Q: The target is a MIP18 family-like domain-containing protein: MEQMQQVNPLLEYLKEVYDPELGVNIVDLGLVYEVQEEPERVSVRMTLTTPGCPLHDTILGAVKWVLQEHTDHKDVDVQLVWEPQWSPDMMSKEAKEMLGYF

The starting nanobody, numbered sequentially like the target, is: DVQLQASGGGSVQAGGSLRLSCVASQNISGFNVFGWYRQVPGSQRERVALIMATFPTYAGSVEGRFTISRDNAKNSIYLQMNNLKPEDSAVYYCRASDSDDYWGQGTQVTVSS

Backbone model:
Amino acid sequence: MEQMQQVNPLLEYLKEVYDPELGVNIVDLGLVYEVQEEPERVSVRMTLTTPGCPLHDTILGAVKWVLQEHTDHKDVDVQLVWEPQWSPDMMSKEAKEMLGYF
Amino acid sequence: DVQLQASGGGSVQAGGSLRLSCVASQNISGFNVFGWYRQVPGSQRERVALIMATFPTYAGSVEGRFTISRDNAKNSIYLQMNNLKPEDSAVYYCRASDSDDYWGQGTQVTVSS
């Protein structure tokens, strides 16, 4: 991915948001597909590990709070998407080690 | 509409402890996210603790010293602050969200060396 050469500060902020059942941050889980600062807002395109997750509003709410806190934008648009479908292969090596995937 | 009442602040010497409480005017079992924030005059408000369902996270400056918790039966969120330092002096605010976003009015914490 093009972004491997530059740290996206919005992605670093999102490491403060955890999946509360797994205890791993959503960036290391590979749940954040895109995050960018736009002229009027911050936008996020992300997914969850399962479509029926009962905690999705909790996770999306925390994403909104974290991005509002670290940017000058109160308008945060969090879009939940299901394509591409998440798989364990999207996790970082550290997350795979923490959860026992190898 | 939900009101949050923060309390438990006060003056304490460095190394001391305080427990902040945030009592909601209605049932919090349906709320998604709770947090504690602090603000020093002239600075931006910073989040020191966040609890997602039952999973807490902390700012690095307070990790290991502060504990956030919730008690749905008492409609309350707590912040246990141990080993307090002068730099922890601030007004502390609780925050809660379901689909709307609610803030408490704040409680002053003053830590003297």
């Amino acid at each position: 991915m093009e972004q491997m050469q530059q740290v996206n500060p919005l992605l670093e902020y999102l490491k403060e948001v955890y999946d509360p059942e797994l205890g791993v941050n959503i960036v290391d889980l590979g749940l954040v597909y895109e995050v960018q600062e736009e002229p009027e807002r911050v936008s996020v395109r992300m997914t969850l590990t399962t479509p029926g997750c009962p905690l999705h509003d909790t996770i999306l709410g925390a994403v909104k709070w974290v991005l509002q806190e670290h940017t000058d934008h109160k308008d945060v648009d969090v879009q939940l998407v299901w394509e591409p479908q998440w798989s364990p292969d999207m996790m970082s090596k550290e997350a795979k080690e923490m959860l026992g995937y190898f | 509409d939900v009101q949050l009442q923060a309390s438990g602040g006060g003056s304490v010497q460095a190394g001391g402890s305080l427990r902040l409480s945030c009592v909601a005017s209605q049932n919090i079992s349906g709320f998604n996210v709770f947090g504690w924030y602090r603000q020093v005059p002239g600075s931006q408000r910073e989040r020191v603790a966040l609890i997602m369902a039952t999973f807490p996270t902390y700012a690095g400056s307070v990790e290991g010293r502060f504990t956030i918790s919730r008690d749905n039966a008492k409609n309350s969120i707590y912040l246990q602050m141990n080993n307090l330092k002068p730099e922890d002096s601030a007004v502390y605010y609780c925050r809660a969200s379901d689909s709307d976003d609610y803030w408490g009015q704040g409680t002053q914490v003053t830590v003297s060396s």

A: Every structure and binding outcome here is predicted rather than measured.

Q: What happens in the first step, Asn32Leu/Arg95Lys/Ala96His in the binder?

A: Asn32 in CDR1 rests against the target's Asp57 and Thr58. In CDR3, Arg95 contacts target Trp65, hydrogen-bonds to Gln68 and forms a salt bridge with Glu69, while Ala96 grazes Trp65. Predicted affinity falls sharply, and no reliable binding mode emerges. Losing arginine's polar contacts may contribute, but this step cannot separate the substitutions. The starting design remains the parent sequence, which changes only when a variant improves on it.

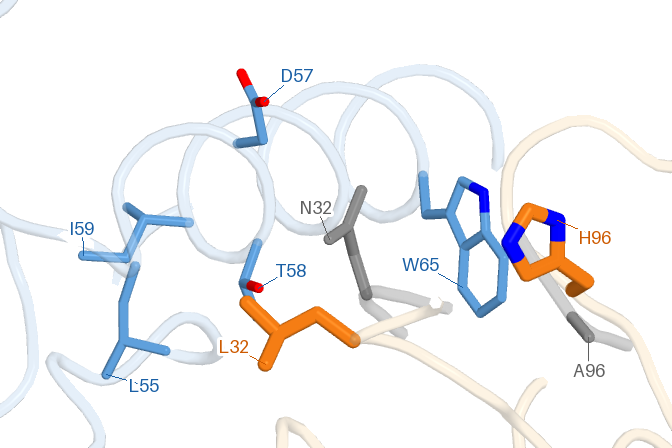
Asn32Leu and Ala96His are overlaid on the parent's pose near target Asp57, Thr58 and Trp65, with old side chains gray, new ones orange and target residues blue. Each close-up shows one of several predicted models, with close polar atoms joined by dashes; a bond that most other predictions lack is treated as absent in the text.

Q: What about Ser97Leu, in CDR3?

A: Ser97 lies against target Trp65. The predicted effect is strongly negative, with no trustworthy placement of the nanobody. Although leucine often suits an aromatic neighbor, there may be too little room here for its branched side chain.

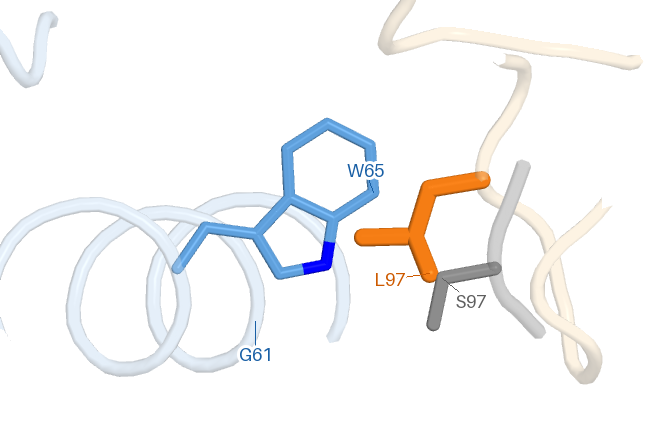
Ser97Leu is shown with target Gly61 and Trp65.

Q: How does Thr57Val fare?

A: The binder's Thr57, in CDR2, touches target Tyr18. Predicted affinity is essentially unchanged, so threonine stays. Valine keeps the same contact. It has nearly the same shape, with a methyl replacing the hydroxyl, which suggests that the hydroxyl contributes little here.

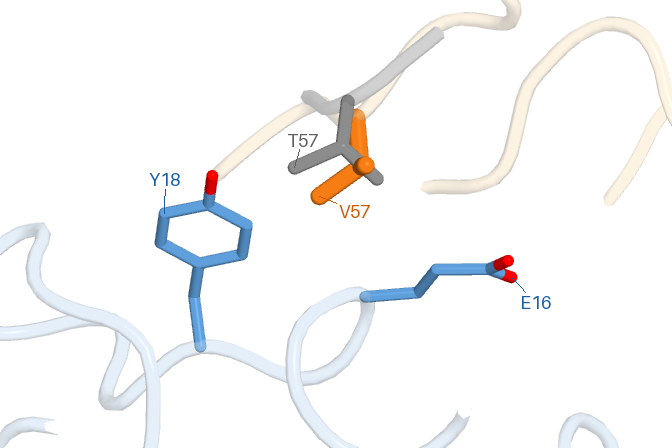
Thr57Val appears beside target Glu16 and Tyr18.

Q: And Met52Trp, in the same loop?

A: Met52 reaches across a broad target patch made of Val17, Tyr18, Pro20, Thr58, Ile59 and Ala62. The modelled interface deteriorates badly, leaving no dependable complex. Methionine can bend to fit where the target's loop meets its helix, whereas a rigid indole is probably too bulky.

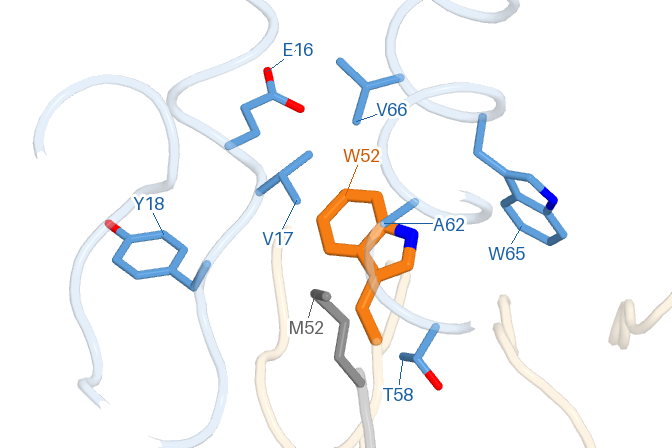
Met52Trp is drawn among target residues including Val17, Tyr18, Thr58 and Ala62.

Q: What does Val33Ile do?

A: Val33, in CDR1, meets the target helix at Thr58, Gly61 and Trp65. Predicted affinity rises, and Ile33 enters the parent sequence. Isoleucine touches the same residues, so the likely benefit is a closer fit. Target Gly61 has no side chain, and a slightly larger hydrophobic group may better fill the space above it.

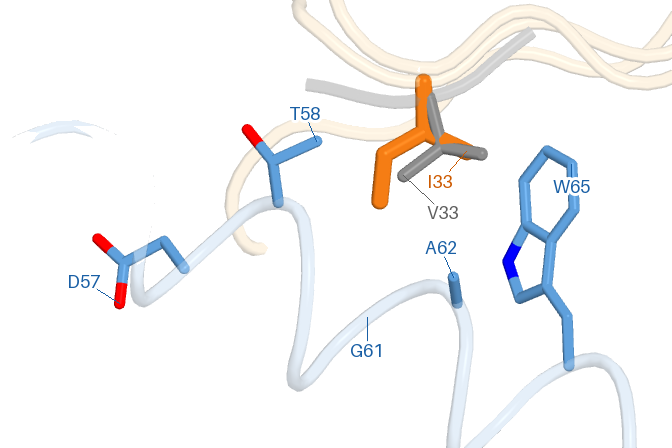
Val33Ile is shown with target Asp57, Thr58, Gly61, Ala62 and Trp65.

Q: With Ile33 in place, what follows from Gly35Asn?

A: Gly35, also in CDR1, only brushes target Trp65. There is a large predicted loss, and the binding geometry becomes uncertain. An added side chain could crowd the tryptophan or disturb the nanobody's own packing.

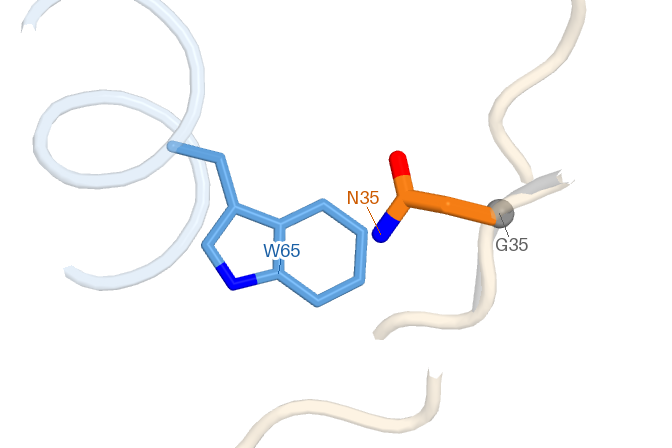
Gly35Asn is superimposed on the parent's pose beside target Trp65.

Q: What comes of Phe55Leu in the binder's CDR2?

A: Phe55 lies along a target loop, touching Tyr18, Pro20 and Gly23. Predicted affinity falls steeply. Leucine still meets Tyr18 and Pro20 but no longer reaches Gly23. A flat aromatic ring suits tyrosine, proline and exposed backbone, and probably covers this loop better than a shorter, branched group.

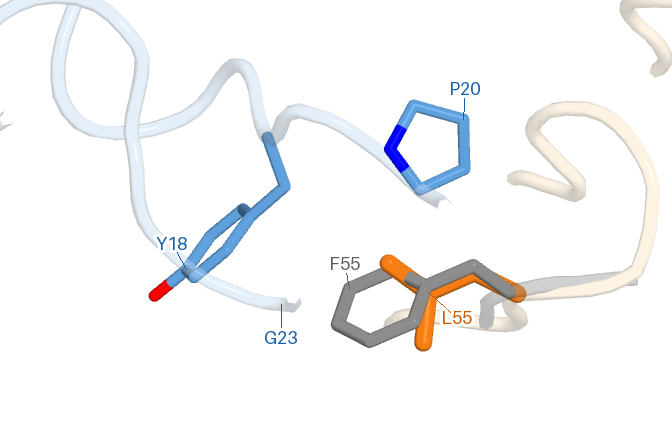
Phe55Leu appears with target Tyr18, Pro20 and Gly23.

Q: How about Arg95Tyr?

A: In the current parent, Arg95 leans on target Trp65 and hydrogen-bonds to Gln68. The predicted effect is negative. Tyrosine touches Trp65 and hydrogen-bonds to it, but the Gln68 bond disappears and the nanobody shifts. Binder Asn32, Arg47 and Met52 gain contacts with target Gly61, Trp65 and Glu16, respectively. Meanwhile, Asn32 and Ile33 leave target Thr58, and Ile33 also leaves Gly61. Accommodating the ring seems to cost CDR1 some of its fit against the helix.

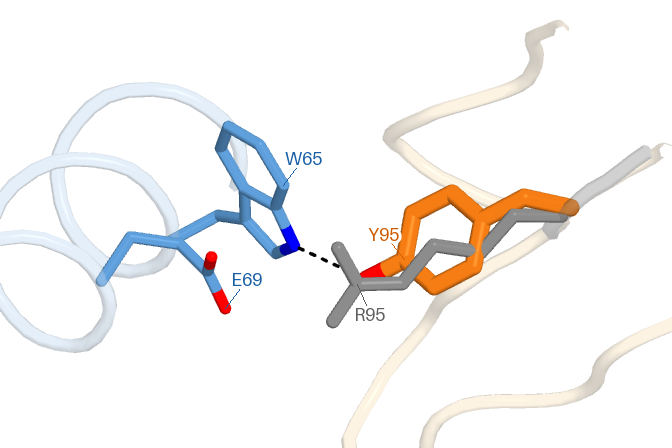
Arg95Tyr is shown near target Trp65 and Glu69, with the parent binder overlaid on the new pose.

Q: Back in CDR1, what happens with Phe34Leu?

A: Phe34 has only marginal contact with target Trp65. The substitution brings a large predicted loss, with no convincing bound arrangement. Such a faint contact does not explain the result; perhaps leucine supports the loop's shape less well.

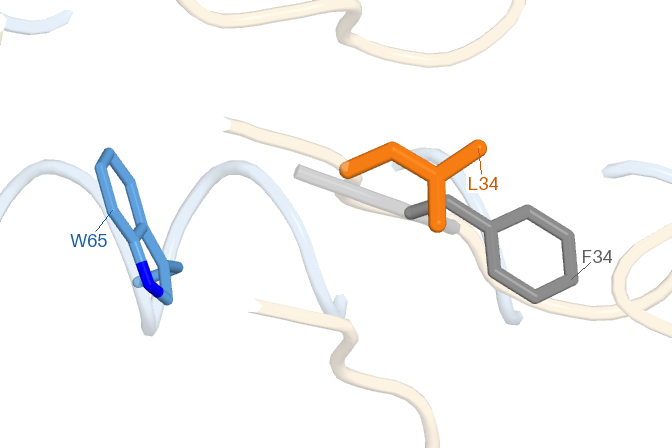
Phe34Leu is drawn next to target Trp65.

Q: What about Phe34Tyr/Arg95Tyr/Asp101Leu together?

A: Phe34 and the CDR3 residue Asp101 both skim target Trp65, while Arg95 contacts that ring and bonds to Gln68. The modelled interface deteriorates severely, and the nanobody cannot be placed reliably. Arg95Tyr is already unfavorable alone, but the further damage cannot be assigned to either of the other substitutions individually.

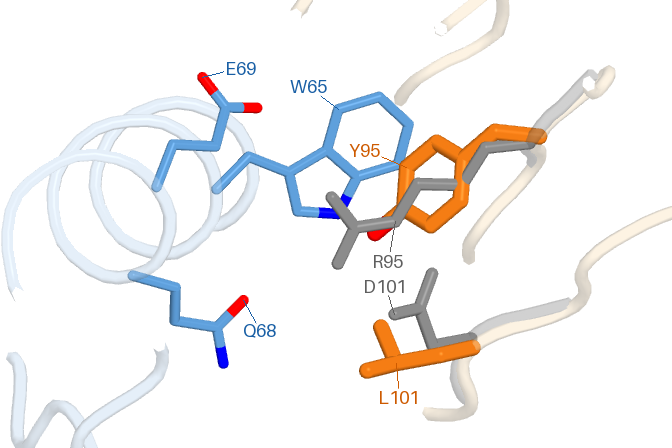
Arg95Tyr and Asp101Leu are laid over the parent's pose near target Trp65, Gln68 and Glu69.

Q: How does Ile33Arg turn out?

A: Ile33 sits against target Thr58, Gly61 and Trp65. Predicted affinity falls a long way, with no credible complex to inspect. Arginine is long and charged, and this largely nonpolar spot probably offers neither room for it nor compensation for burying its charge.

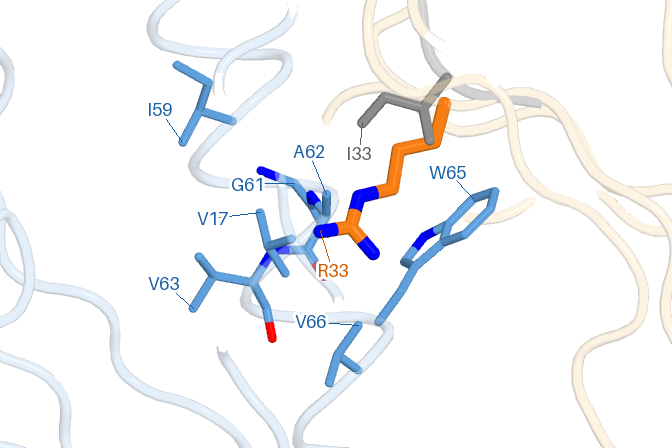
Ile33Arg is overlaid on the parent's pose among target residues including Gly61, Ala62 and Trp65.

Q: What is the effect of Leu50Met?

A: Leu50, in CDR2, contacts target Trp65. The modelled interface improves, and Met50 joins Ile33 in the parent sequence. Methionine retains the tryptophan contact and also reaches target Ala62. Its longer, unbranched chain probably follows the helix surface more closely while keeping the contact hydrophobic.

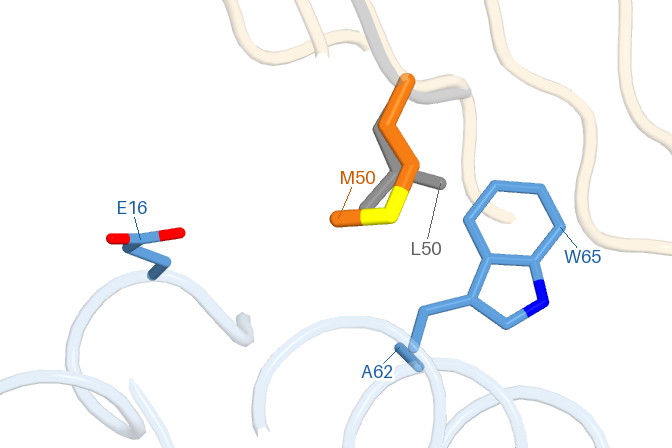
Leu50Met is shown with target Glu16, Ala62 and Trp65.

Q: And Gly35Asp on that parent?

A: Gly35 still makes only glancing contact with target Trp65. The predicted effect is heavily negative. The nanobody adopts a different orientation, in which aspartate has no consistent target partner. Together with the asparagine result, this suggests that the position has little room for a side chain of that size, charged or neutral.

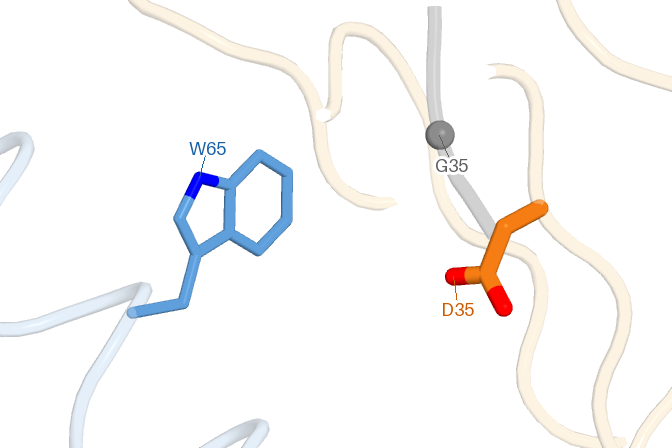
Gly35Asp appears alongside target Trp65.

Q: What does Phe31Met/Ile33Val/Met50Leu give?

A: Phe31, in CDR1, has no persistent target contact, while Ile33 and Met50 both now touch target Ala62 and Trp65. The result is a large predicted loss. Met31 likewise finds no lasting partner, Val33 meets Thr58, Gly61 and Trp65, and Leu50 keeps only Trp65. The hydrogen bond that binder Ser97 makes to Trp65 in the parent also disappears. Undoing two favorable substitutions and uncovering Ala62 is a plausible cause, though Phe31Met may contribute.

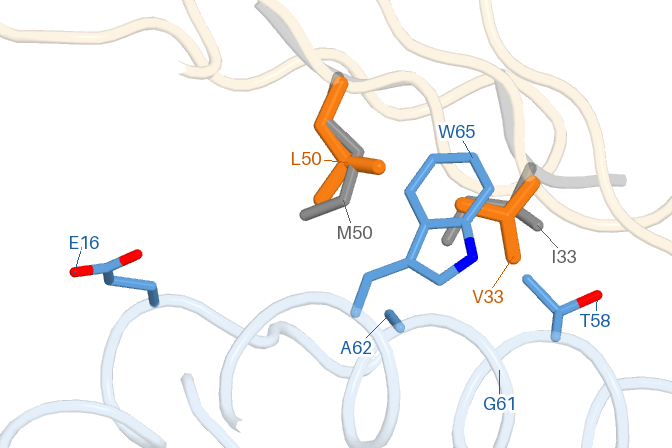
Ile33Val and Met50Leu are drawn with target Glu16, Thr58, Gly61, Ala62 and Trp65.

Q: What happens with Ser97Pro?

A: Ser97 both touches target Trp65 and hydrogen-bonds to it. Predicted affinity holds about level, and the parent keeps serine. Proline only grazes the ring. Binder Tyr37 and Met50 lose their Trp65 contacts, and Met52 loses target Tyr18. In exchange, binder Ala53 meets target Leu55, and binder Asp100 forms a salt bridge with target Lys64. These changes may cancel out, and compact proline seems easier to accommodate here than leucine.

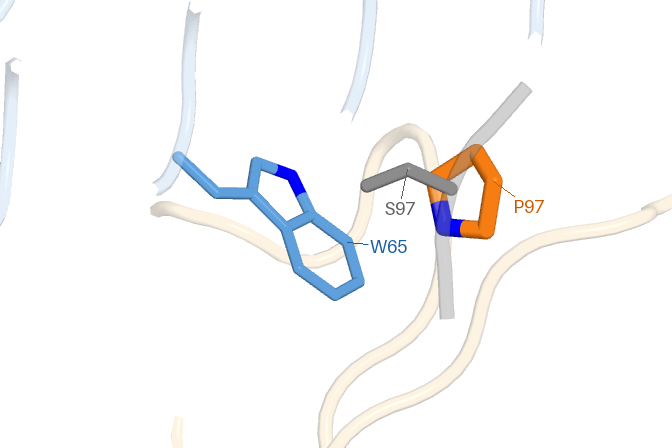
Ser97Pro is shown beside target Trp65.

Q: How does Ile33Leu/Phe34Met/Met52Gln fare?

A: Ile33 contacts target Ala62 and Trp65, Phe34 brushes Trp65, and Met52 spans Tyr18, Pro20, Thr58, Ile59 and Ala62. This step yields a predicted gain, and all three substitutions pass into the parent sequence.

Leu33 adds target Gly61 to the isoleucine's contacts, while Met34 remains peripheral. Gln52 gives up Pro20 and Ile59 but keeps Tyr18, Thr58 and Ala62, and hydrogen-bonds to the Tyr18 backbone. Nearby, binder Asn32 trades its packing against target Thr58 for a backbone hydrogen bond to that residue and also bonds to Asp57. Binder Ala53 reaches target Leu55.

Glutamine is flexible and close to methionine in size, so it may fit where tryptophan does not while adding a polar anchor. Still, no single substitution can take the credit.

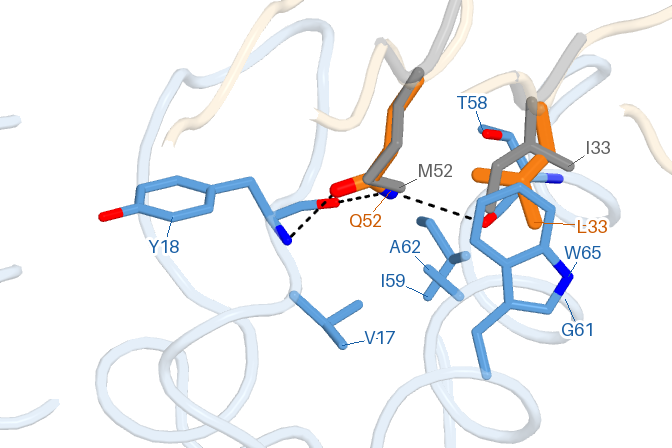
Met52Gln and Ile33Leu appear among target residues including Tyr18, Thr58, Gly61, Ala62 and Trp65.

Q: What about Arg95Lys by itself?

A: Arg95 still lies against target Trp65 and bonds to Gln68. Predicted affinity falls drastically, and no well-defined complex remains. Lysine preserves the positive charge, so charge alone appears insufficient. Arginine's flat guanidinium group and longer reach probably let it engage both partners in a way that neither lysine nor tyrosine matches.

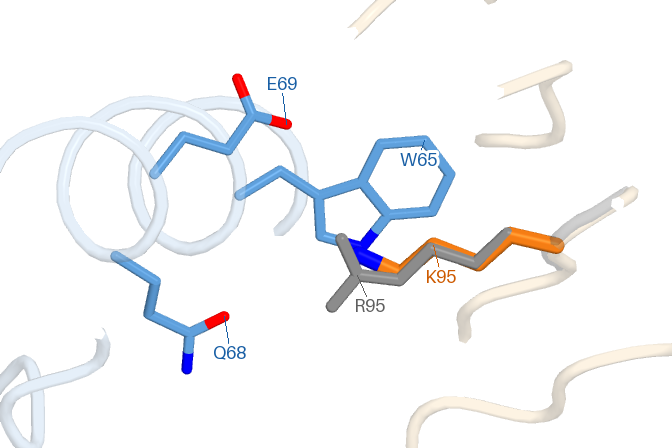
Arg95Lys is superimposed on the parent's pose near target Trp65, Gln68 and Glu69.

Q: Which design is best overall?

A: The one carrying Val33Leu/Phe34Met/Leu50Met/Met52Gln relative to the start. Its predicted gain over that design is large, and its interface is modelled with confidence.

Its sequence is: DVQLQASGGGSVQAGGSLRLSCVASQNISGFNLMGWYRQVPGSQRERVAMIQATFPTYAGSVEGRFTISRDNAKNSIYLQMNNLKPEDSAVYYCRASDSDDYWGQGTQVTVSS

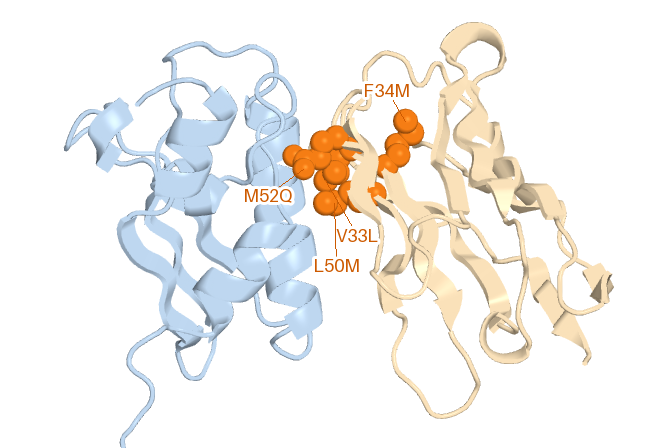
The whole final complex shows the target in pale blue and the binder in pale orange, with side chains that differ from the start as orange spheres.

Q: What does this target want from a binder?

A: The predictions favor a close hydrophobic fit around the target helix at Gly61, Ala62 and Trp65. That means a medium-sized aliphatic residue at binder position 33, isoleucine or the final design's leucine, and flexible methionine at 50. Polar contacts border this patch. Binder Arg95 engages target Trp65 and Gln68, and Asn32 bonds to target Asp57 and Thr58. In the binder's framework, Tyr37 hydrogen-bonds to target Glu69 and Arg47 forms salt bridges with Glu16 and Glu69, though no step varies either position.

At the target loop around Tyr18, the models favor aromatic phenylalanine at binder position 55 and a slender, flexible residue at 52, with glutamine supported only alongside Leu33 and Met34. Threonine and valine serve about equally at 57.

The predictions also favor keeping glycine at binder position 35 and a compact residue at 97. They argue against arginine at 33, tryptophan at 52, leucine at 34, 55 or 97, and exchanging Arg95 for tyrosine or even lysine.